User: The target is a polymerase beta nucleotidyltransferase domain-containing protein from a Candidatus Anoxychlamydiales bacterium, possibly just one domain of it.

Target sequence: MDKINIAKELILKEIPDVMAIYIFGSYASQTQGEKSDIDLAILHDKKISKEYLWNLSQKIATKVQLEIDLIDLLEASTVFAFQIINEGKLLYSSDEKNRAIYENSIDSMYLDLNEMRKDIIENIKKRKEVY

Starting minibinder, 94 residues: SNELLEDIELLREYIKLNVPKDVAKKLEPYLEKAIELAEKIGKPSYSREEMKKALDEFADKVVELFDNDKSVPKDVKDMTKRFAQHLKRMVPPN

In silico complex, binder last:
């Protein structure tokens, strides 16, 4: 509640042009305990250094007295990004058009991956059934 | 769950069944290396850098072998190349 808002406001202070902030993990699925980590992801139009993101996560952790996992969505795998945007919750958005474009791109890549998996599995089954 | 390992093994089986033996043999060391590394996911010995390098080398070898080959059907070449890129995207960039 207040801890999530504090984290959001600190991200906005340090990265004022952030495009979106998501919460995921236990807080998004409402399975968190009092000491559960807060899992956050940011969408930005530029790559953010891991050192900078680590320092920000530690500043937030100090303020809220919880561990903070802070993910740059541009540095996440396609599968992980898909999970965050579809199973997580949106906390902030400054650019709904570009956020939607990003989410559609991730969803499309994930669907293409699953179609390739399906096609390969069907080929293997067909080949083994013949012999 | 170790989806990367599952997908590497899926592609290995696909290659075994669809790529001529002589060509598939040249890819086997790259696939075996990738499997060995992916089996370490979740263990202290796992290296994301080594995993990424192994997948890059596999994808490059696929292109090298397939671009001048006439024995592998075009649809098999295309699927193998596309799925190799999928494997690379399963490992986050640095």
């Amino acid at each position: 509640m207040d801890k999530i808002n504090i984290a959001k406001e600190l991200i906005l202070k340090e990265i004022p042009d952030v495009m979106a902030i998501y919460i995921f993990g236990s807080y998004a699925s409402q399975t968190q305990g009092e000491k559960s980590d807060i899992d956050l992801a940011i969408l930005h139009d530029k790559k953010i250094s891991k050192e900078y993101l680590w320092n920000l996560s530690q500043k937030i952790a100090t303020k809220v007295q919880l561990e903070i996992d802070l993910i740059d969505l541009l540095e996440a795998s396609t599968v992980f990004a898909f999970q965050i945007i579809n199973e997580g919750k949106l906390l902030y958005s400054s650019d709904e058009k570009n956020r939607a474009i990003y989410e559609n791109s991730i969803d499309s890549m994930y669907l293409d991956l699953n179609e390739m998996r399906k096609d390969i599995i069907e080929n293997i089954k067909k080949r083994k059934e013949v012999y | 769950s170790n989806e990367l390992l599952e997908d590497i093994e899926l592609l290995r089986e696909y290659i075994k069944l669809n790529v001529p033996k002589d060509v598939a043999k040249k890819l086997e060391p790259y696939l075996e290396k990738a499997i060995e590394l992916a089996e370490k996911i979740g263990k202290p010995s796992y290296s994301r850098e080594e995993m990424k390098k192994a997948l890059d080398e596999f994808a490059d070898k696929v292109v090298e072998l397939f671009d001048n080959d006439k024995s592998v059907p075009k649809d098999v070449k295309d699927m193998t190349k596309r799925f190799a890129q999928h494997l690379k995207r399963m490992v986050p960039p640095n």

Where do they meet?

Reply: Mainly along a helical stretch of the target from Asp112 to Lys128. Binder helices 1 and 4 cover its nonpolar Leu113, Met116, Ile120, Ile121 and Ile124, with salt bridges around them. The binder's tail lies by a second target region, around Glu75 and Ser77. All structures and outcomes here come from computation, not from experiment.

User: What does the first trial, L10F, do?

Reply: Leu10, in binder helix 1, rests against target Ile120, Ile121 and Ile124. With phenylalanine there, the design is expected to be a much weaker binder. No reliable pose emerges, perhaps because the rigid ring is too bulky for this isoleucine cluster. The starting design remains the parent, meaning the best design so far, on which each trial builds.

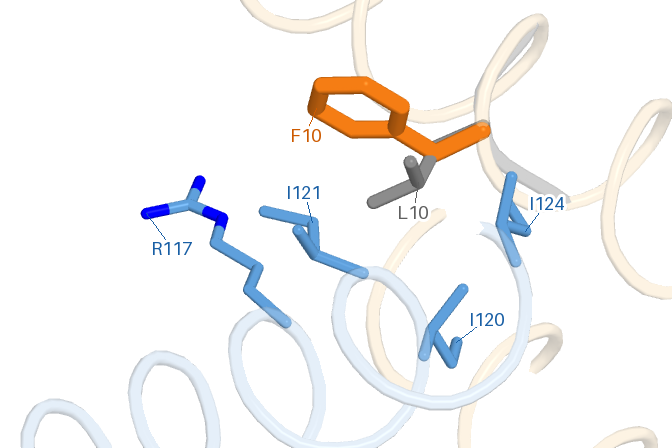
L10F overlaid on the parent's pose near target Arg117, Ile120, Ile121 and Ile124, with the old side chain gray, the new one orange and target residues blue. The close-ups each come from a single predicted structure, whose polar contacts are dashed; the description keeps to bonds found in a majority of the models.

User: What about D7E, E13Q and R48Q together?

Reply: In binder helix 1, Asp7 forms a salt bridge with target Arg117, while Glu13 touches target Ile124 and pairs with Lys128. Binder Arg48, in helix 3, sits near the target's similarly charged Lys50. A much weaker binder is expected, with no dependable placement. Disturbed salt bridges could be responsible, but the three effects cannot be separated.

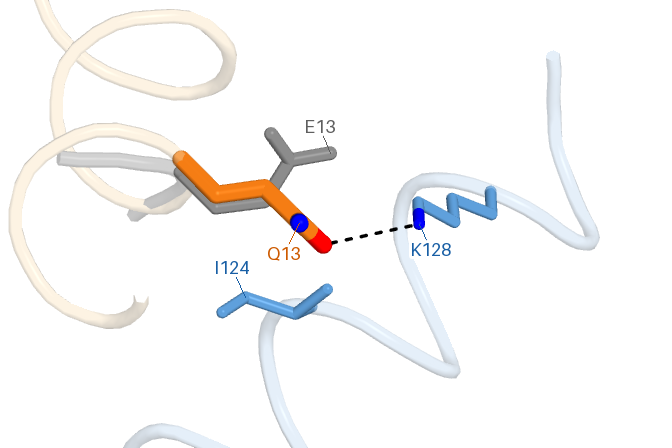
E13Q beside target Ile124 and Lys128.

User: And E3V, L10Y and L17Q?

Reply: All lie in binder helix 1. Glu3 pairs with target Arg117, Leu10 meets the isoleucine cluster, and Leu17 lies against target Ile124, Arg127 and Lys128. This variant is also expected to bind far more weakly. Its pose is uncertain, though a ring at position 10 again looks suspect, alongside a lost charge and a more polar position 17.

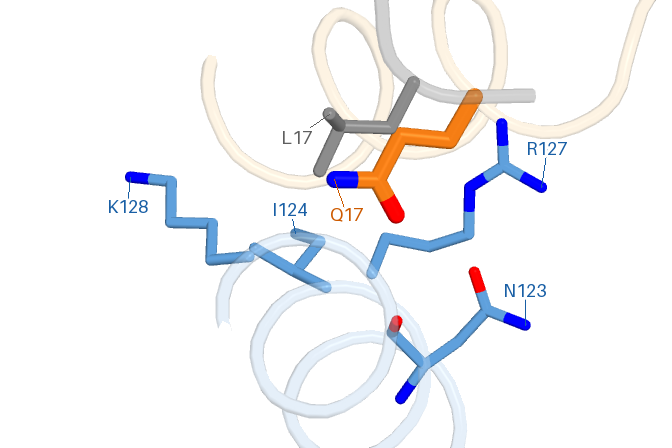
L17Q with target Asn123, Ile124, Arg127 and Lys128.

User: How do N18K, M79F and P92E fare?

Reply: Binder Asn18 hydrogen-bonds to target Asn123 and Arg127, Met79 in helix 4 covers target Met116 and Ile120, and Pro92 in the tail touches target Ser77. The prediction is a much weaker binder that cannot be placed with confidence. Lysine might repel Arg127, or phenylalanine might crowd the nonpolar patch.

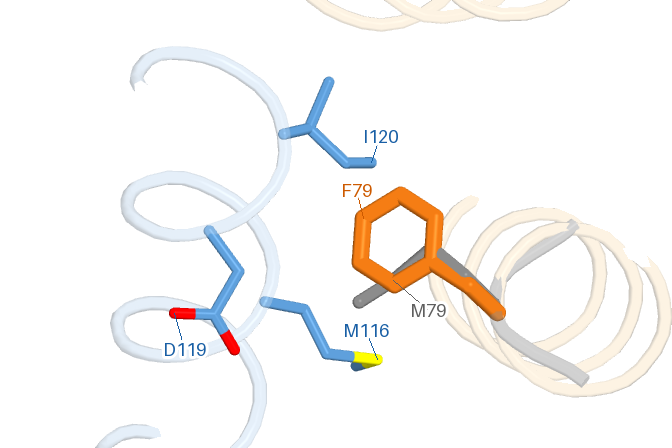
M79F superimposed on the parent's pose, with target Met116, Asp119 and Ile120.

User: What happens with R89I alone?

Reply: Arg89, at the end of binder helix 4, only grazes target Ser77 and Thr78. Expected binding is about unchanged. Ile89 makes backbone hydrogen bonds with target Thr78 and touches Met109, while binder Phe83 and Met90 reach target Leu113. These added contacts bring no clear benefit, and the replacement is not kept.

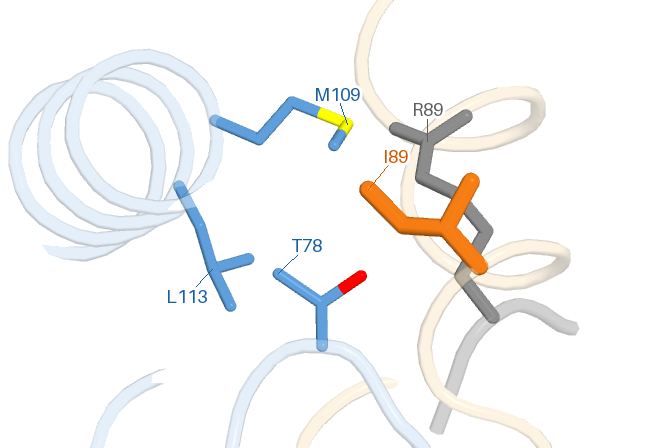
R89I among target Thr78, Met109 and Leu113.

User: And V91T?

Reply: Val91, in the binder's tail, has no lasting contact with the target. The variant is expected to be a stronger binder and becomes the parent. Thr91 makes no steady contact either, but binder Arg48 now hydrogen-bonds to the backbone of target Glu75, Phe83 meets target Leu113, and Arg89 meets target Met109. Exchanging a methyl for a hydroxyl may help indirectly, by changing how the tail settles.

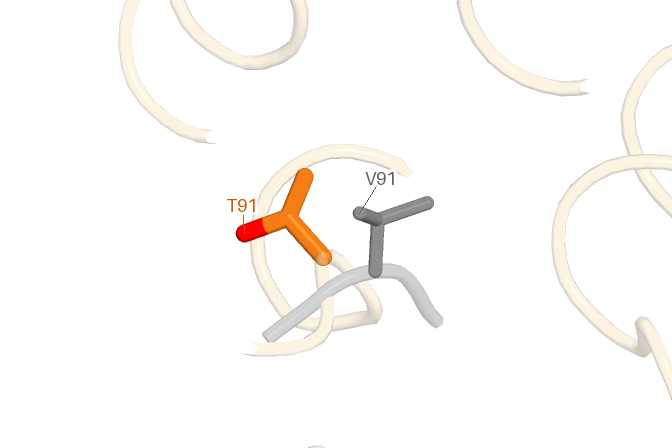
V91T, with no target residue near enough to draw.

User: What does L17Y do to this parent?

Reply: Binder Leu17 leans on target Ile124, Arg127 and Lys128. Tyrosine is expected to give a comparable binder, so leucine stays. The ring touches the same residues, suggesting that the flexible arginine and lysine chains can accommodate a larger neighbor.

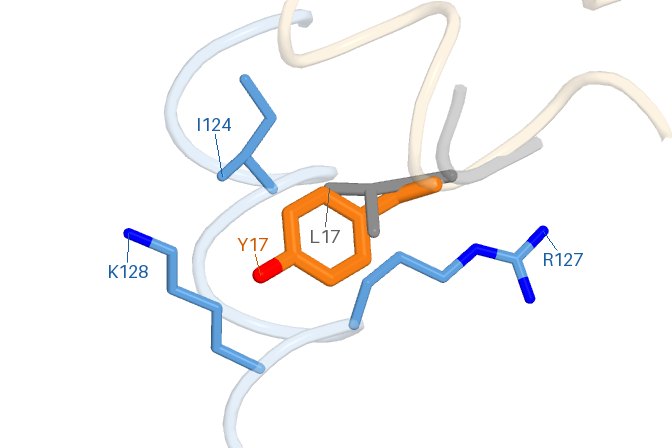
L17Y against target Ile124, Arg127 and Lys128.

User: How about S47D, M90L and P93N?

Reply: Of these binder loop residues, only Met90 has a steady partner, target Leu113. Together the replacements are expected to make a stronger binder, and all are carried forward. Leu90 keeps that nonpolar contact, Asn93 brushes target Glu75, and Asp47 has no regular partner. Binder Lys52 also gains a salt bridge to Glu75, which may explain the improvement, though no single replacement can be credited.

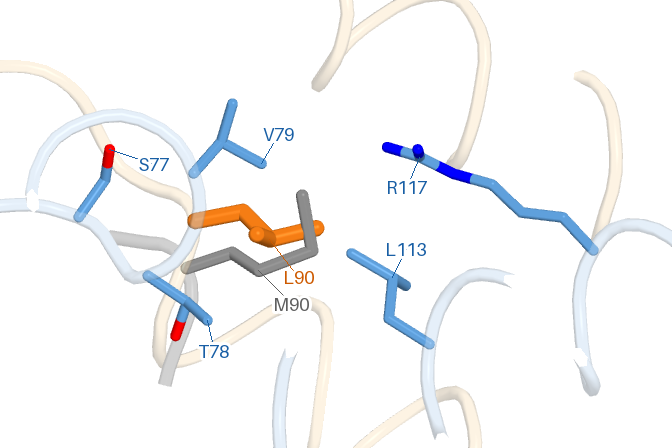
M90L with target Ser77, Thr78, Val79, Leu113 and Arg117.

User: What comes of R82W?

Reply: Arg82, in binder helix 4, pairs with target Asp112 and lies along Met116. A far weaker binder is expected. Tryptophan touches target Asp112, Leu113 and Met116 but cannot form the salt bridge. Binder His86 also loses Asp112, and binder Leu90 loses Leu113, so the ring probably displaces its neighbors as well as removing a useful charge.

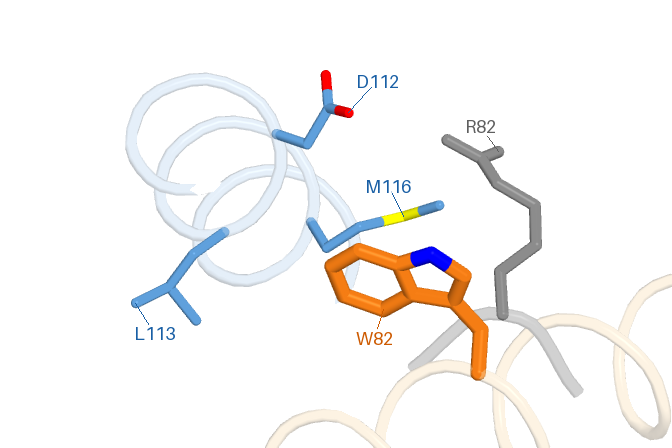
R82W facing target Asp112, Leu113 and Met116.

User: And E3R with E49Q?

Reply: Binder Glu3 pairs with target Arg117, while Glu49 in helix 3 hardly reaches target Lys50. Predicted binding falls sharply. Arg3 puts a positive charge beside Arg117, Gln49 has no stable contact, and binder Leu10 slips off target Ile120. Repulsion in place of a salt bridge is the likeliest cause, although E3R is not isolated.

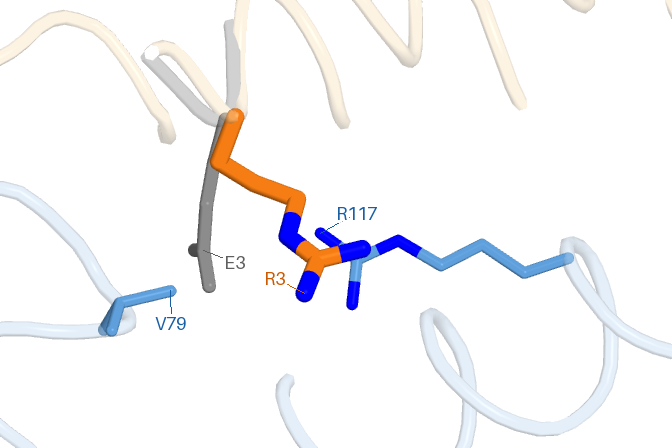
E3R near target Val79 and Arg117.

User: What about L10W, M79I and F83W?

Reply: In this parent, Leu10 touches target Arg117, Ile120 and Ile121, and Met79 touches target Met116 and Ile120. Binder Phe83 spans target Leu113, Met116, Arg117 and Ile120. The design is expected to be a much weaker binder, and it has no trustworthy pose. Two tryptophans plausibly overfill the center of the interface, consistent with the earlier rings at position 10.

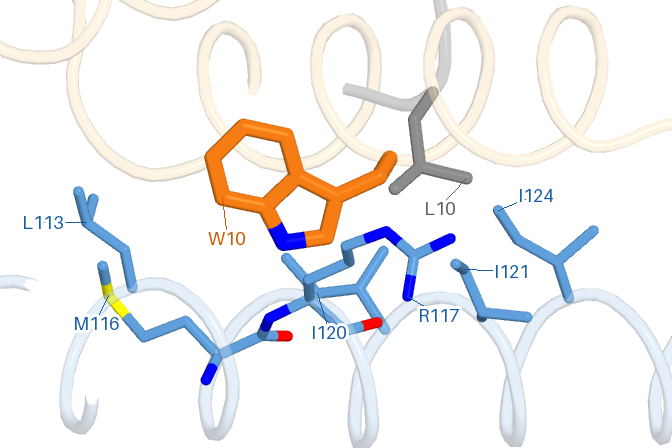
L10W with target Leu113, Met116, Arg117, Ile120, Ile121 and Ile124.

User: How does the trial with R48P, H86R and T91L turn out?

Reply: Binder Arg48 now engages both the backbone and the charge of target Glu75. His86, in binder helix 4, hydrogen-bonds to target Asp112 and touches Met109 and Leu113, while binder Thr91 skims target Ser77. The expectation is a much weaker binder. Arg86 pairs with Asp112 and Leu91 still skims Ser77, but Pro48 loses its hold on Glu75, as does binder Lys52. Binder Met79 and Phe83 also shed some packing. Proline may distort helix 3, and the new charge pairing evidently does not compensate.

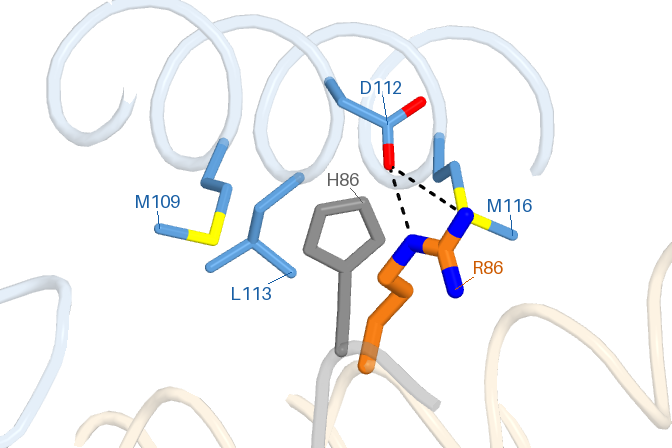
H86R beside target Met109, Asp112, Leu113 and Met116.

User: And E49Y, H86D and R89F?

Reply: Binder Glu49 grazes target Lys50, and His86 contacts target Met109, Asp112 and Leu113. Binder Arg89 touches Met109 and makes backbone hydrogen bonds with target Thr78. Much weaker binding is expected here too. Tyr49 finds no steady partner, Asp86 touches only target Met116, and Phe89 keeps a backbone link to Thr78 but loses Met109. An acid at position 86 probably sits poorly near the acidic Asp112, though the other replacements may contribute.

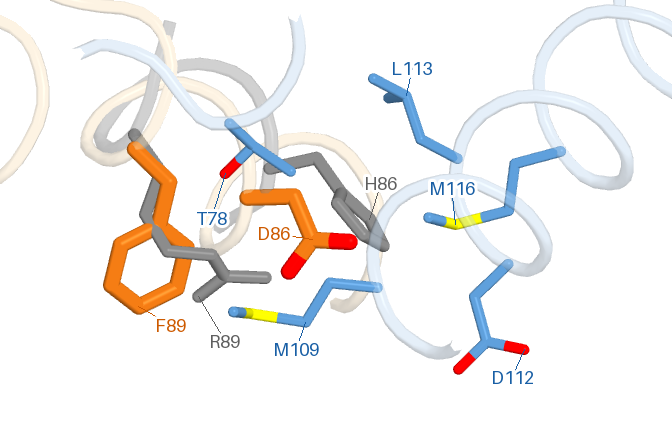
H86D and R89F with target Thr78, Met109, Asp112, Leu113 and Met116.

User: What do M51L and T80I do?

Reply: Neither Met51 in binder helix 3 nor Thr80 in helix 4 steadily touches the target. The pair is expected to yield a stronger binder, which becomes the parent. The new side chains also stay off the target, and the only addition is binder Glu49 approaching the like-charged target Glu75, so the contacts do not explain the gain. Better packing within the binder is one possibility.

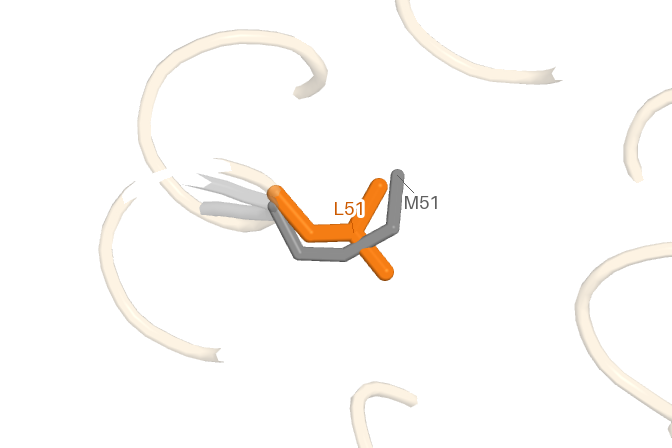
M51L, with no target residue within drawing range.

User: What about the charge reversal E13K?

Reply: Binder Glu13 lies against target Ile124 and forms a salt bridge with Lys128. The variant is expected to bind about as well as the parent and is not adopted. Lys13 retains only the Ile124 contact, which suggests that this salt bridge contributes little.

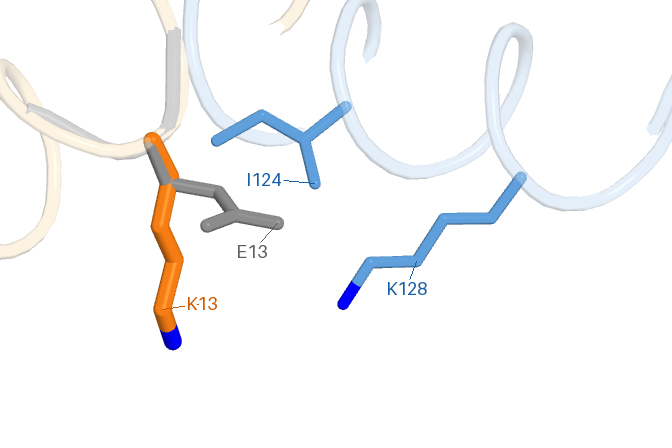
E13K next to target Ile124 and Lys128.

User: And E3P with R89M?

Reply: Binder Glu3 pairs with target Arg117, and Arg89 contacts target Thr78 and Met109. This is expected to be a weaker binder. Pro3 has no lasting contact, and Met89 keeps the backbone bonds to Thr78 but leaves Met109. Either loss could matter.

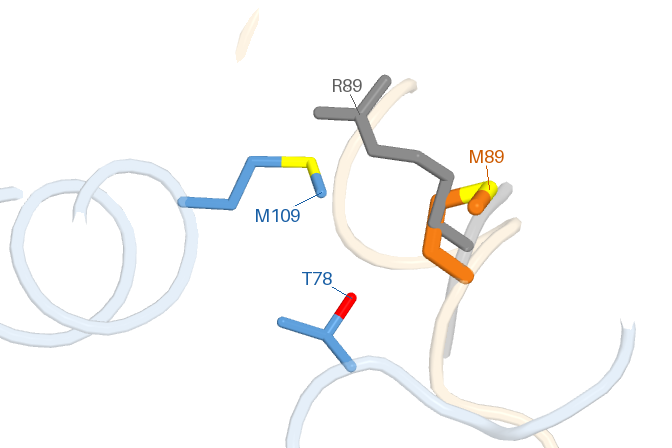
R89M near target Thr78 and Met109.

User: How do N18Q, F83L and R89Q fare?

Reply: Binder Asn18 hydrogen-bonds to target Asn123, Phe83 covers the target patch from Leu113 to Ile120, and Arg89 meets target Thr78 and Met109. The result is expected to be a far weaker binder, and it sits differently. Gln18 brushes target Asp119, Leu83 shifts toward target Met109 and Asp112, and Gln89 reaches target Ile101. The phenylalanine ring may help fix the alignment, but this trial does not isolate it.

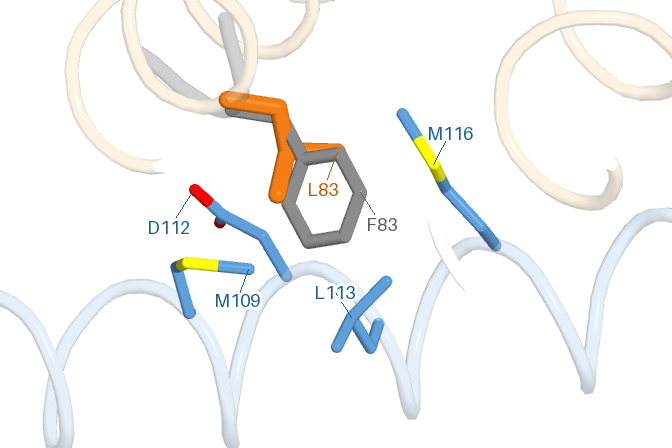
F83L, with the parent overlaid on the new pose, beside target Met109, Asp112, Leu113 and Met116.

User: What about E3R, E13S and Y14Q?

Reply: Along binder helix 1, Glu3 and Glu13 pair with target Arg117 and Lys128 respectively, and Tyr14 rests on target Ile120 and Asn123. A much weaker binder is predicted, without a reliable pose. Since position 13 tolerates lysine, repulsion at position 3 and loss of the tyrosine ring seem the likelier causes.

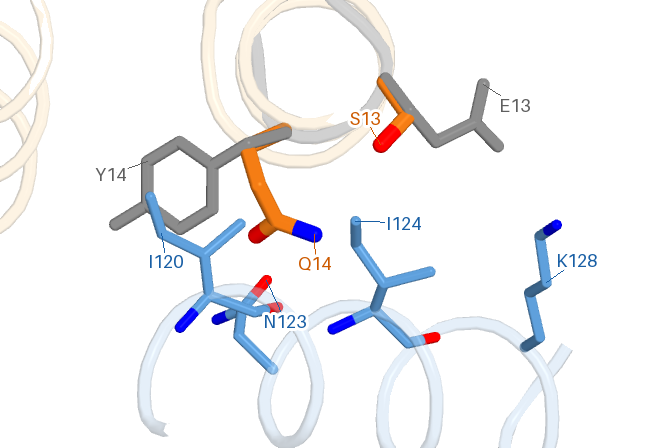
Y14Q and E13S laid over the parent's pose, with target Ile120, Asn123, Ile124 and Lys128.

User: And R89E by itself?

Reply: Binder Arg89 has its backbone bonds with target Thr78 and its contact with Met109. Glutamate is expected to make a weaker binder. The Thr78 bonds survive, but the Met109 contact goes, as does a backbone hydrogen bond between binder Leu17 and target Arg127. Isoleucine reaches Met109 and is tolerated in an earlier parent, so that packing may matter more than a positive charge.

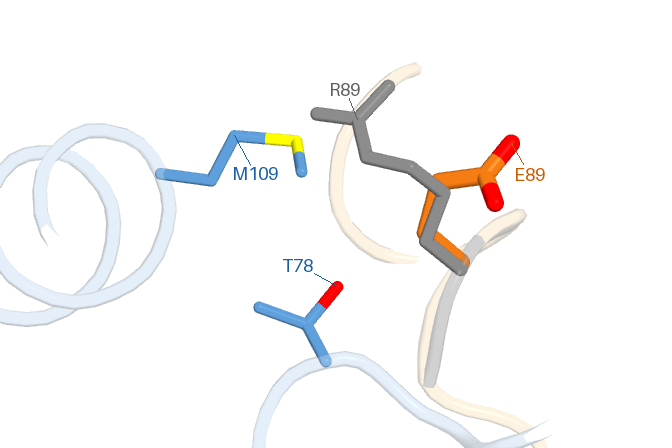
R89E alongside target Thr78 and Met109.

User: Which design is best overall?

Reply: The parent formed by M51L and T80I, which also carries S47D, M90L, V91T and P93N. It is expected to be a much stronger binder than the start, and its interface is predicted with confidence.

Final sequence: SNELLEDIELLREYIKLNVPKDVAKKLEPYLEKAIELAEKIGKPSYDREELKKALDEFADKVVELFDNDKSVPKDVKDMIKRFAQHLKRLTPNN

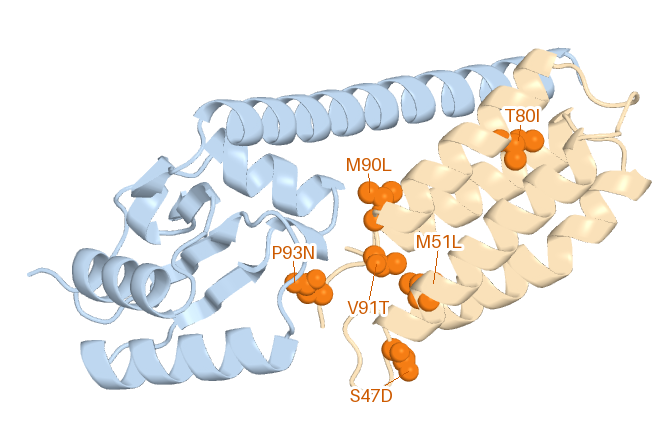
The whole final complex, with the target pale blue, the binder pale orange and side chains that differ from the start as orange spheres.

User: What does this target want from a binder?

Reply: The predictions favor closely fitted nonpolar side chains over target Leu113, Met116, Ile120, Ile121 and Ile124. The binder supplies leucines at 10 and 90, tyrosine at 14, methionine at 79 and phenylalanine at 83, with leucine or tyrosine at 17.

Around that center, they favor binder acids at 3 and 7 for target Arg117, Arg82 and His86 for target Asp112, Asn18 for target Asn123, and basic residues at 48 and 52 for target Glu75. Binder position 89 appears to need backbone bonding with target Thr78 and a side chain that reaches Met109. Many of these preferences rest on contacts or combined replacements, so they are tentative.

The predictions argue against aromatic rings at binder position 10, tryptophan at 82 and glutamate at 89, and less directly against a positive charge at 3 or an acid at 86. They favor preserving the central contacts while adjusting the loops and supporting helix positions, since among the retained replacements only Leu90 steadily touches the target.